Antibody mutants against an ArnR1-like winged helix-turn-helix protein

A tyrosine on a target helix stood out at this site, touched by all three heavy-chain binding loops of the starting antibody Fv. The target was an ArnR1-like winged helix-turn-helix domain-containing protein from Nitrososphaerota. All structures and binding outcomes here were computed, not measured.

Target sequence: MIDDVSKAILRKLFYDNRIGKKHISLENLKTGFPSHLKGDVDKKLKKLVKENLILQHPTSYGPQYALNPQRVQEVIDILNDNK

Starting antibody: VH: QITLKESGPTLVKPTQTLTLTCSFSGFSLSTSNVPVGWIRQPPGKALEWLALIFGLDFKAHTTSLKTRLTISKDTSKNQVVLTMTNMDPVDTATYYCARIDREGDENKYGFDIWGQGTTVTVSS VL: ELVLTQPPSVSAAPGQKVTISCSGSSSNVGPDGVSWYQQLPGTAPKLLIYDANKRASGIPDRFSGSKSGTSATLGITGLQTGDEADYYCGTISLLAPEYVFGGGTELTVL

The predicted pose of the binder on its target:
């Protein structure tokens, strides 16, 4: 069972169409999360990258993130809250 | 030009299941990845969001009605369908479908195109 | 529970300015995704503002949006009698997830 903050990260990346080459900065990813959860966002993001659900892209402005296009169907299954 | 149109019964008896269809013109659900939602409005009352479908099968439902609502997409008919079980007179409302245009990358959460609405009366 | 709070009504004379507030719970809602809708009597809602401060296509610049903290504000200048309508804010919660509308604000132009 994946936790709510991890689901919200995946949900934001999916909803914002951040898949493959369409990456987002850490600062923009955290936008929309409550201040008290922004530390959890950092921790869960590292875990999701390690699990290869999220790809990390180095840039001159720091790392950026996108959903792994090879695992988008798995992300959709995780985010489906009907079952 | 993009338009949405709701269709379904206008009168439903208590305990029956309501099925509403949102038909799209001017774009294709099979080639467009846009969120589509259902919103209702009881006479003289506020808008109430019911459900949203996005992507292949991502779905969300308002918590209070989650067990009564099913939302699905039929891309071959270019339609989104809402089913609501166990109708009650308090469910009398105008039902709207609406979409969020994600192709511009700017509008992430605003329903920019709405159907005209269909009024459903639940009465014995 | 995700709630967006709006004043139930506001009024002003033609040519004046009004503002309508939309306040959410600080624990569950950020202001970044707030949209504003106009609903003229007997019609479907119409998108005015998205992303808190961006005007939808075809919306005149006398409609504006802003945000601060957990609140968003709709501003309408140069009021016209055709602006009499109900106004709703709406946003999505990433954590729930749910979309939520405010309770609506009835604007009367006197």
């Amino acid at each position: 069972m994946i936790d709510d903050v991890s689901k919200a990260i995946l949900r934001k990346l999916f909803y914002d169409n951040r898949i493959g080459k369409k990456h987002i900065s850490l600062e923009n990813l955290k936008t929309g999360f409550p201040s008290h959860l922004k530390g959890d966002v950092d921790k869960k993001l590292k875990k999701l990258v390690k699990e290869n659900l999220i790809l990390q892209h180095p840039t001159s402005y720091g790392p950026q993130y996108a959903l792994n296009p090879q695992r988008v169907q798995e992300v959709i299954d995780i985010l489906n809250d009907n079952k | 030009q993009i338009t949405l149109k709701e269709s379904g019964p206008t009168l439903v008896k208590p305990t029956q299941t309501l099925t509403l269809t949102c038909s799209f013109s001017g774009f294709s659900l099979s080639t467009s990845n846009v969120p589509v939602g259902w919103i209702r409005q009881p006479p003289g009352k506020a808008l109430e969001w019911l459900a949203l479908i996005f992507g292949l099968d991502f779905k969300a439902h308002t918590t209070s009605l989650k067990t009564r609502l099913t939302i699905s997409k039929d891309t071959s008919k270019n339609q989104v369908v809402l089913t609501m079980t166990n109708m009650d007179p308090v469910d009398t409302a105008t039902y709207y479908c609406a979409r969020i245009d994600r192709e511009g990358d700017e509008n992430k959460y605003g329903f920019d195109i709405w159907g005209q609405g269909t009024t459903v009366t639940v009465s014995s | 529970e995700l709630v967006l709070t709006q004043p139930p009504s506001v009024s002003a004379a033609p040519g004046q300015k009004v503002t309508i507030s939309c306040s959410g719970s600080s624990s569950n809602v950020g202001p970044d995704g707030v949209s504003w809708y106009q609903q003229l009597p007997g019609t479907a809602p119409k998108l005015l503002i998205y992303d808190a401060n961006k005007r939808a296509s075809g919306i005149p610049d006398r409609f504006s949006g802003s945000k601060s903290g957990t609140s968003a504000t709709l501003g309408i200048t140069g009021l016209q009698t055709g602006d009499e309508a109900d106004y709703y804010c709406g946003t999505i919660s990433l954590l729930a997830p749910e979309y939520v509308f405010g309770g609506g604000t009835e604007l009367t132009v006197l």

The prefixes H: and L: mark the heavy and light chains, each numbered sequentially, and unprefixed residues belong to the target. Each mutant was built on and compared with the reference, the best design up to that point.

The first mutant had leucine in place of H:Phe58, a CDR-H2 residue that lay against Arg11 and Leu79. Predicted affinity was higher, and this became the reference. Leucine kept Leu79 and met Phe14 and Tyr15, while the H:Lys59 backbone gained a hydrogen bond to Asn80. The smaller side chain probably fitted this hydrophobic patch more comfortably.

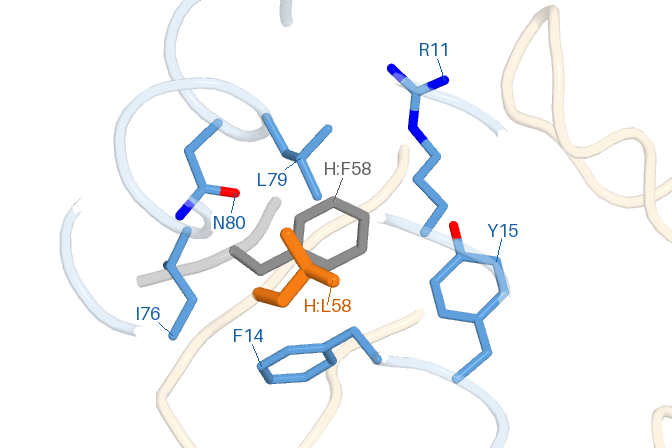
Leucine (orange) in place of H:Phe58 (gray), with target residues including Phe14, Tyr15 and Leu79 in blue. The close-ups each come from a single predicted structure, whose polar contacts are dashed; the text goes by what most predictions agree on, which may be fewer bonds.

Next came isoleucine in place of L:Leu95, which touched Ala8, Pro34 and Leu37 from CDR-L3. Predicted binding was essentially unchanged, and leucine stayed. Isoleucine held only Leu37, suggesting that the other contacts mattered little.

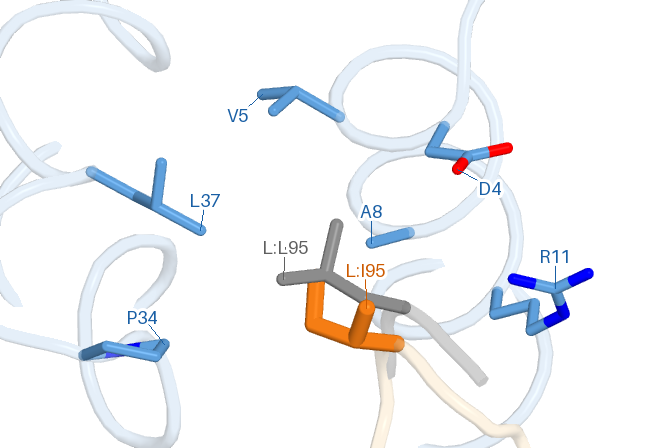
Isoleucine in place of L:Leu95, with Ala8, Pro34 and Leu37.

Proline was put in place of H:Phe54, whose ring met Phe14 and Tyr15 from CDR-H2. The mutant was a poorer predicted binder. Proline only grazed Tyr15, the pose shifted, and H:Asp57 lost its backbone hydrogen bond to Asn80. Either the missing ring or proline's constrained backbone could have been responsible.

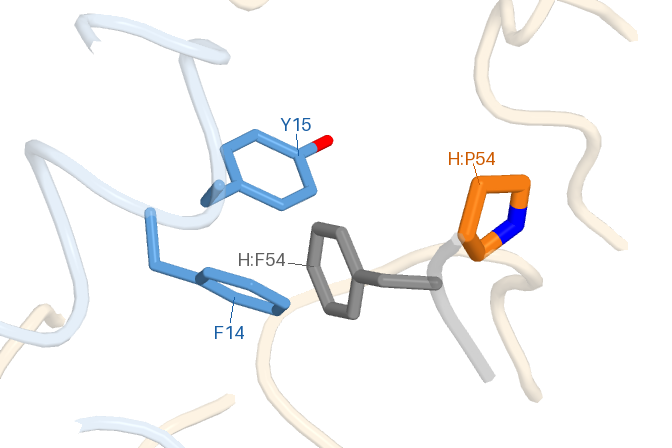
Proline in place of H:Phe54, with Phe14 and Tyr15.

With methionine in place of H:Leu58, which contacted Phe14, Tyr15 and Leu79, predicted affinity was lower. Methionine reached Ile76 but let go of Tyr15. A flexible, unbranched chain apparently suited the patch less well, although it was also hydrophobic.

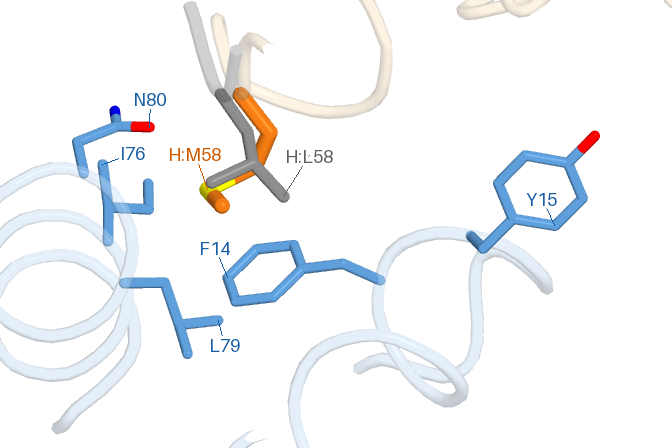
Methionine in place of H:Leu58, with Phe14, Tyr15, Ile76 and Leu79.

Another mutant carried phenylalanine in place of L:Leu94. This CDR-L3 leucine nestled among Ala8, Arg11, Lys12, Tyr15, Gly32 and Phe33, its backbone hydrogen-bonded to Arg11. Predicted binding was about the same, so the reference stood. The ring kept all those neighbours without the hydrogen bond, and L:Glu98 gained a salt bridge to Arg11. Either large nonpolar side chain seemed to serve.

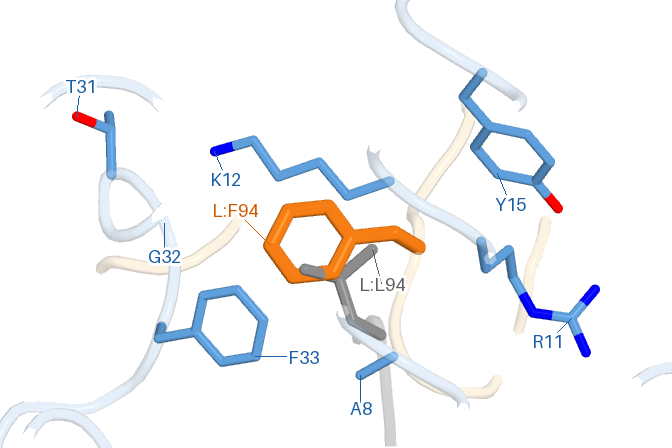
Phenylalanine in place of L:Leu94, with Arg11, Lys12, Tyr15 and Phe33.

Serine was tried in place of H:Leu58, the partner of Phe14, Tyr15 and Leu79. Predicted binding was greatly reduced. Serine made only a backbone hydrogen bond to Asn80, while H:Asp57 and H:Lys59 lost theirs. It was probably too small and polar to cover the patch.

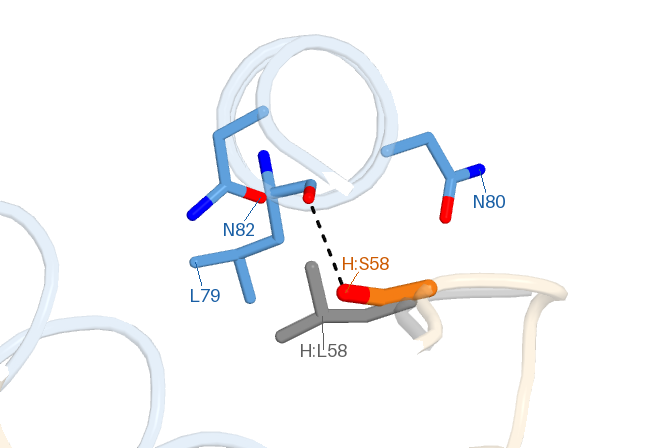
Serine in place of H:Leu58, with Leu79, Asn80 and Asn82, the old binder overlaid on the new pose.

Three mutations then came together: glycine in place of H:Lys59, phenylalanine in place of L:Val29 and methionine in place of L:Leu95. The lysine's backbone had bonded to Asn80, the valine had brushed Pro34, and the leucine had touched Ala8, Pro34 and Leu37. Predicted affinity was lower. Glycine lost the bond, phenylalanine stayed peripheral, and methionine lay across Asp4, Val5, Phe33 and Leu37. A looser CDR-H2 was one possible cause, but no mutation was isolated.

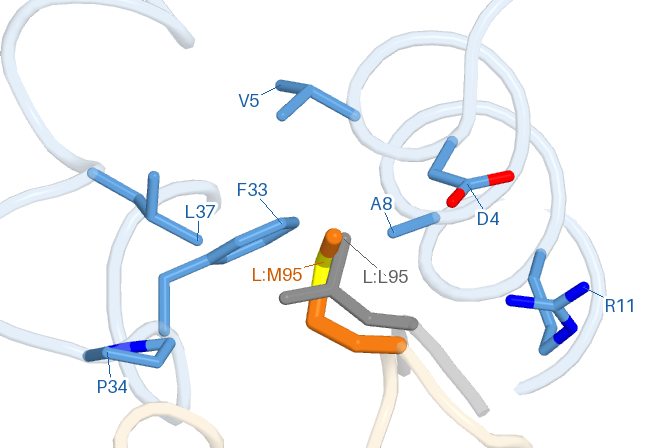
Methionine in place of L:Leu95, with Asp4, Val5, Phe33 and Leu37.

The following mutant had glycine in place of H:Phe54, histidine in place of H:Leu58 and glycine in place of H:Arg102 in CDR-H3. All three old residues had rested against Tyr15, and the arginine had also bonded to its backbone. This was a poorer predicted binder. Histidine hydrogen-bonded to Tyr15 and Asn80, and the H:Gly102 backbone to Lys22, but neither CDR-H2 position still met Phe14. The new polar contacts apparently did not repay the lost packing.

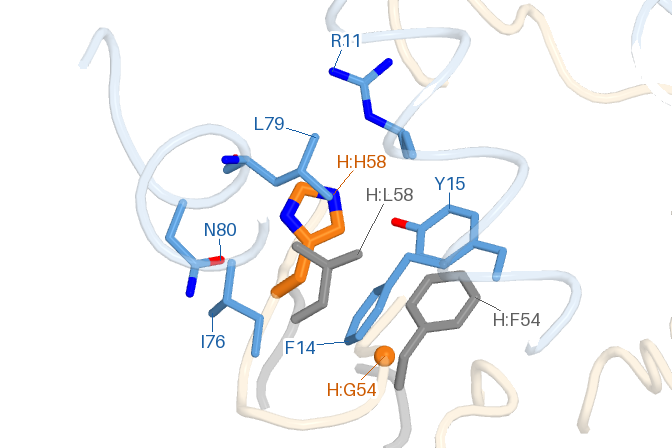
Histidine in place of H:Leu58 and glycine in place of H:Phe54, with Phe14, Tyr15 and Asn80.

Phenylalanine in place of H:Leu58 was combined with glutamate in place of L:Asp32 and valine in place of L:Leu95. The leucines had covered the patches around Leu79 and Leu37 respectively, and the aspartate had skimmed Thr31. Predicted affinity was far lower. The pose shifted, with glutamate forming a salt bridge to Arg11 and valine touching only Asp4. Phenylalanine still reached its patch, but H:Leu56 lost Phe14 and Ile76. The ring's bulk may have contributed, consistent with the first mutant.

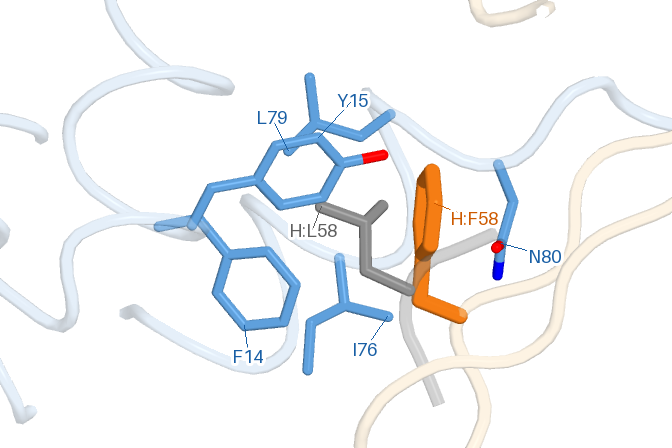
Phenylalanine in place of H:Leu58, with Phe14, Tyr15, Leu79 and Asn80.

Aspartate in place of L:Asn28, a CDR-L1 residue just within reach of Pro34 and His36, left predicted binding essentially unchanged and was not kept. It made no lasting contact, so this edge position seemed to contribute little.

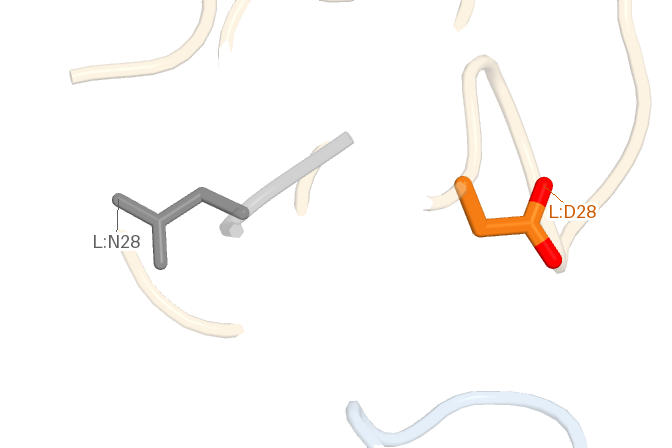
Aspartate in place of L:Asn28, the old binder overlaid on the new pose.

Alanine in place of H:Leu56 came with threonine in place of both H:Asn107 and L:Asp32. The leucine had leaned on Phe14 and Ile76, the asparagine had grazed Lys12 and Asp16, and the aspartate had grazed Thr31. Predicted binding was about unchanged, and the reference stayed. Alanine scarcely reached Ile76, H:Thr107 hydrogen-bonded to the Tyr15 backbone, and L:Thr32 remained marginal. Gains and losses may have cancelled.

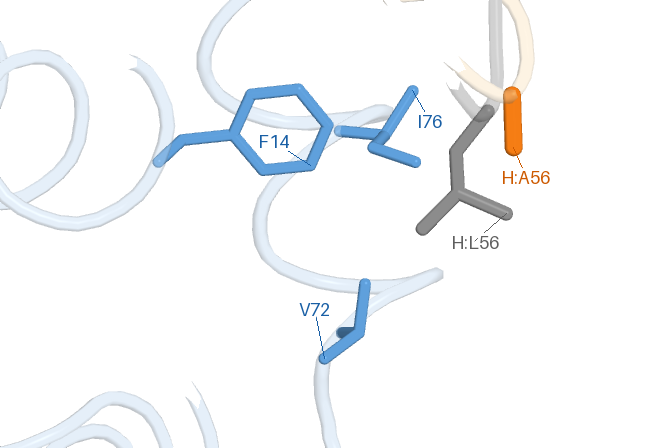
Alanine in place of H:Leu56, with Phe14, Val72 and Ile76.

Methionine in place of H:Asn33, which had hydrogen-bonded to Asn17 from CDR-H1, accompanied phenylalanine in place of H:Leu58 on the hydrophobic patch and arginine in place of H:Asn107 near Lys12 and Asp16. The result was a far poorer predicted binder. The complex could not be modelled reliably, so contacts offered no explanation.

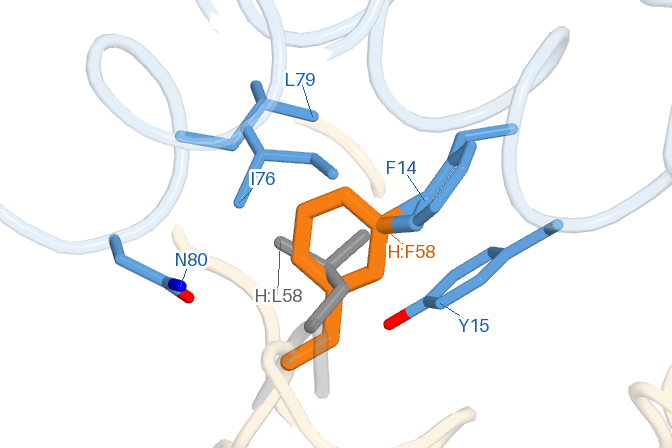
Phenylalanine in place of H:Leu58, with Phe14, Tyr15 and Leu79.

Glutamine went in place of L:Leu94, whose contacts ran from Ala8 and Tyr15 across to Gly32 and Phe33. Predicted binding was reduced. Glutamine kept the backbone bond to Arg11 but packed only against Lys12. Since phenylalanine had lost that bond without penalty, nonpolar packing was probably this position's main contribution.

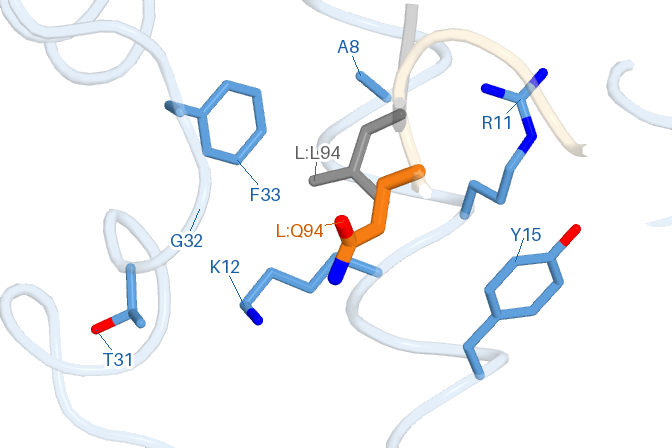
Glutamine in place of L:Leu94, with Arg11, Lys12, Tyr15 and Phe33.

Leucine was then put in place of H:Asn107, which had made only glancing contact with Lys12 and Asp16. Predicted binding was improved, giving a new reference. Leucine settled against Tyr15, H:Asp105 against Asn17 and Lys22, and H:Glu106 against Asp16. A nonpolar contact with the tyrosine may have helped seat this stretch of CDR-H3.

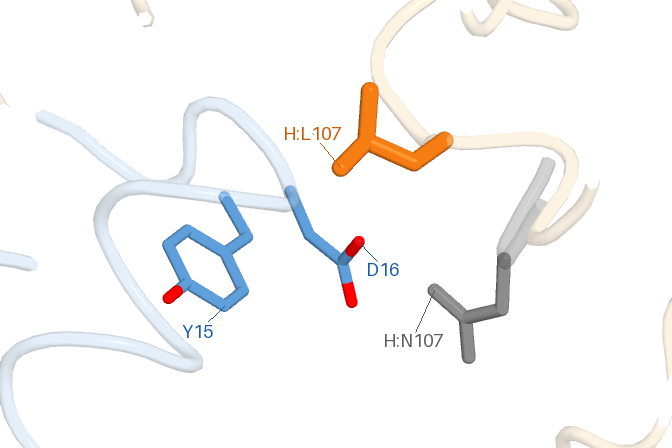
Leucine in place of H:Asn107, with Tyr15 and Asp16, the old binder overlaid on the new pose.

Another combination put lysine in place of H:Gly55, glycine in place of H:Lys59 and threonine in place of L:Pro97. The first position had lacked a stable contact, the second had bonded to Asn80, and the third had touched Arg11. Predicted affinity was much lower. H:Lys55 reached Phe14 and Asn17, and threonine kept Arg11, but both CDR-H2 backbone bonds to Asn80 disappeared. This again cast suspicion on H:Gly59 without isolating it.

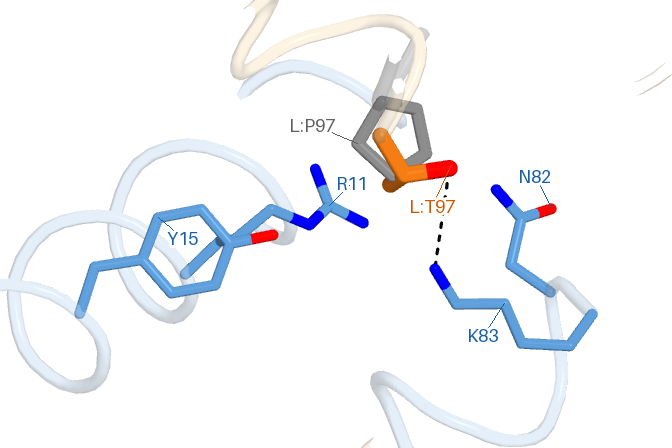
Threonine in place of L:Pro97, with Arg11, Tyr15, Asn82 and Lys83.

Serine in place of L:Gly30 and leucine in place of L:Gly33 were joined by isoleucine in place of L:Leu95. Neither CDR-L1 glycine had held the target, while the old leucine had touched Ala8 and Leu37. This was a better predicted binder and became the reference. Both new CDR-L1 side chains met Gly32, L:Asp32 hydrogen-bonded to that glycine's backbone, and isoleucine contacted Val5 and Leu37. Isoleucine alone had been neutral earlier, so the gain plausibly came from CDR-L1 closing on a target loop where glycine allowed a near approach.

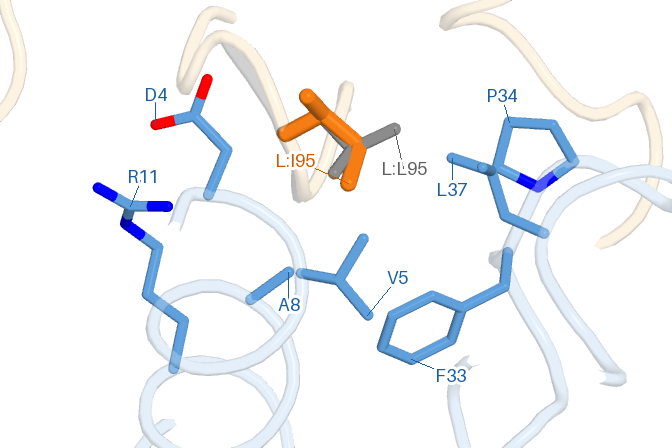
Isoleucine in place of L:Leu95, with Val5, Ala8 and Leu37.

Next were serine in place of H:Glu106, tyrosine in place of H:Leu107 and alanine in place of L:Ser30. The glutamate had formed a salt bridge with Arg18, the leucine had touched Tyr15 and bonded to Asp16 through its backbone, and the old serine had met Gly32. Predicted binding was reduced. The salt bridge vanished, tyrosine lay against Asp16 and Ile24 instead of Tyr15, and alanine touched Gly32 and Phe33. The CDR-H3 losses seemed the likelier cause.

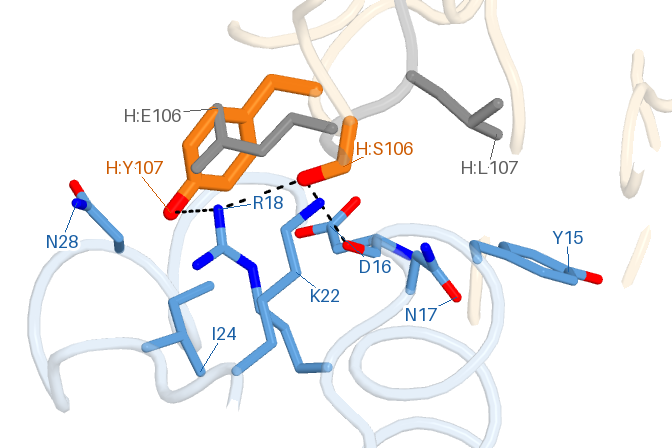
Tyrosine in place of H:Leu107 and serine in place of H:Glu106, with Tyr15, Asp16, Arg18 and Ile24.

With asparagine in place of H:Asp57, whose backbone bonded to Asn80, predicted binding was essentially unchanged and the reference stood. The bond persisted, presumably because it did not depend on the side chain's charge.

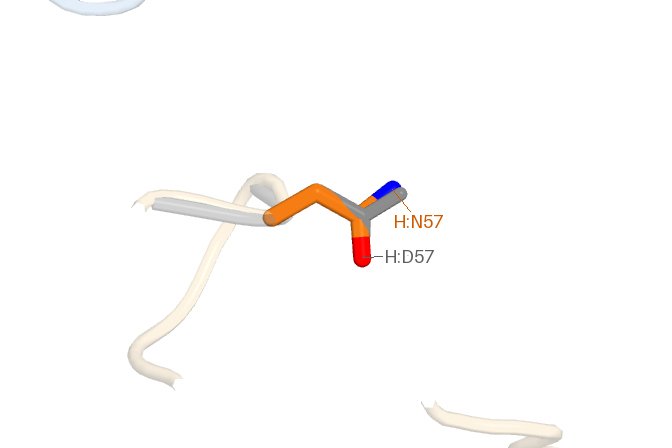
Asparagine in place of H:Asp57.

The best design overall carried H:Leu58, H:Leu107, L:Ser30, L:Leu33 and L:Ile95. Its predicted affinity was far higher than that of the start, and its interface was modelled with confidence.

Final antibody: VH: QITLKESGPTLVKPTQTLTLTCSFSGFSLSTSNVPVGWIRQPPGKALEWLALIFGLDLKAHTTSLKTRLTISKDTSKNQVVLTMTNMDPVDTATYYCARIDREGDELKYGFDIWGQGTTVTVSS VL: ELVLTQPPSVSAAPGQKVTISCSGSSSNVSPDLVSWYQQLPGTAPKLLIYDANKRASGIPDRFSGSKSGTSATLGITGLQTGDEADYYCGTISLIAPEYVFGGGTELTVL

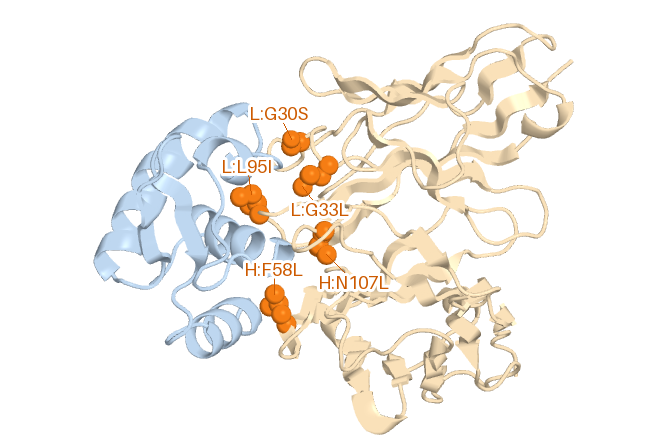
The final complex, with the target pale blue, the binder pale orange and side chains that differ from the start as orange spheres.

The predictions favored nonpolar packing around Tyr15. The clearest preference was for H:Leu58 against Phe14, Tyr15 and Leu79, supported by the ring of H:Phe54, by H:Leu107, and by a large hydrophobic residue such as L:Leu94 or L:Phe94. Around this core, the favored design had CDR-H2 backbone bonds to Asn80, acidic H:Asp105 and H:Glu106 facing Lys22 and Arg18, and CDR-L1 side chains against Gly32, although their separate contributions were not established. The predictions argued against phenylalanine, methionine or especially serine in place of H:Leu58, proline in place of H:Phe54, glutamine in place of L:Leu94 and, less certainly, glycine in place of H:Lys59.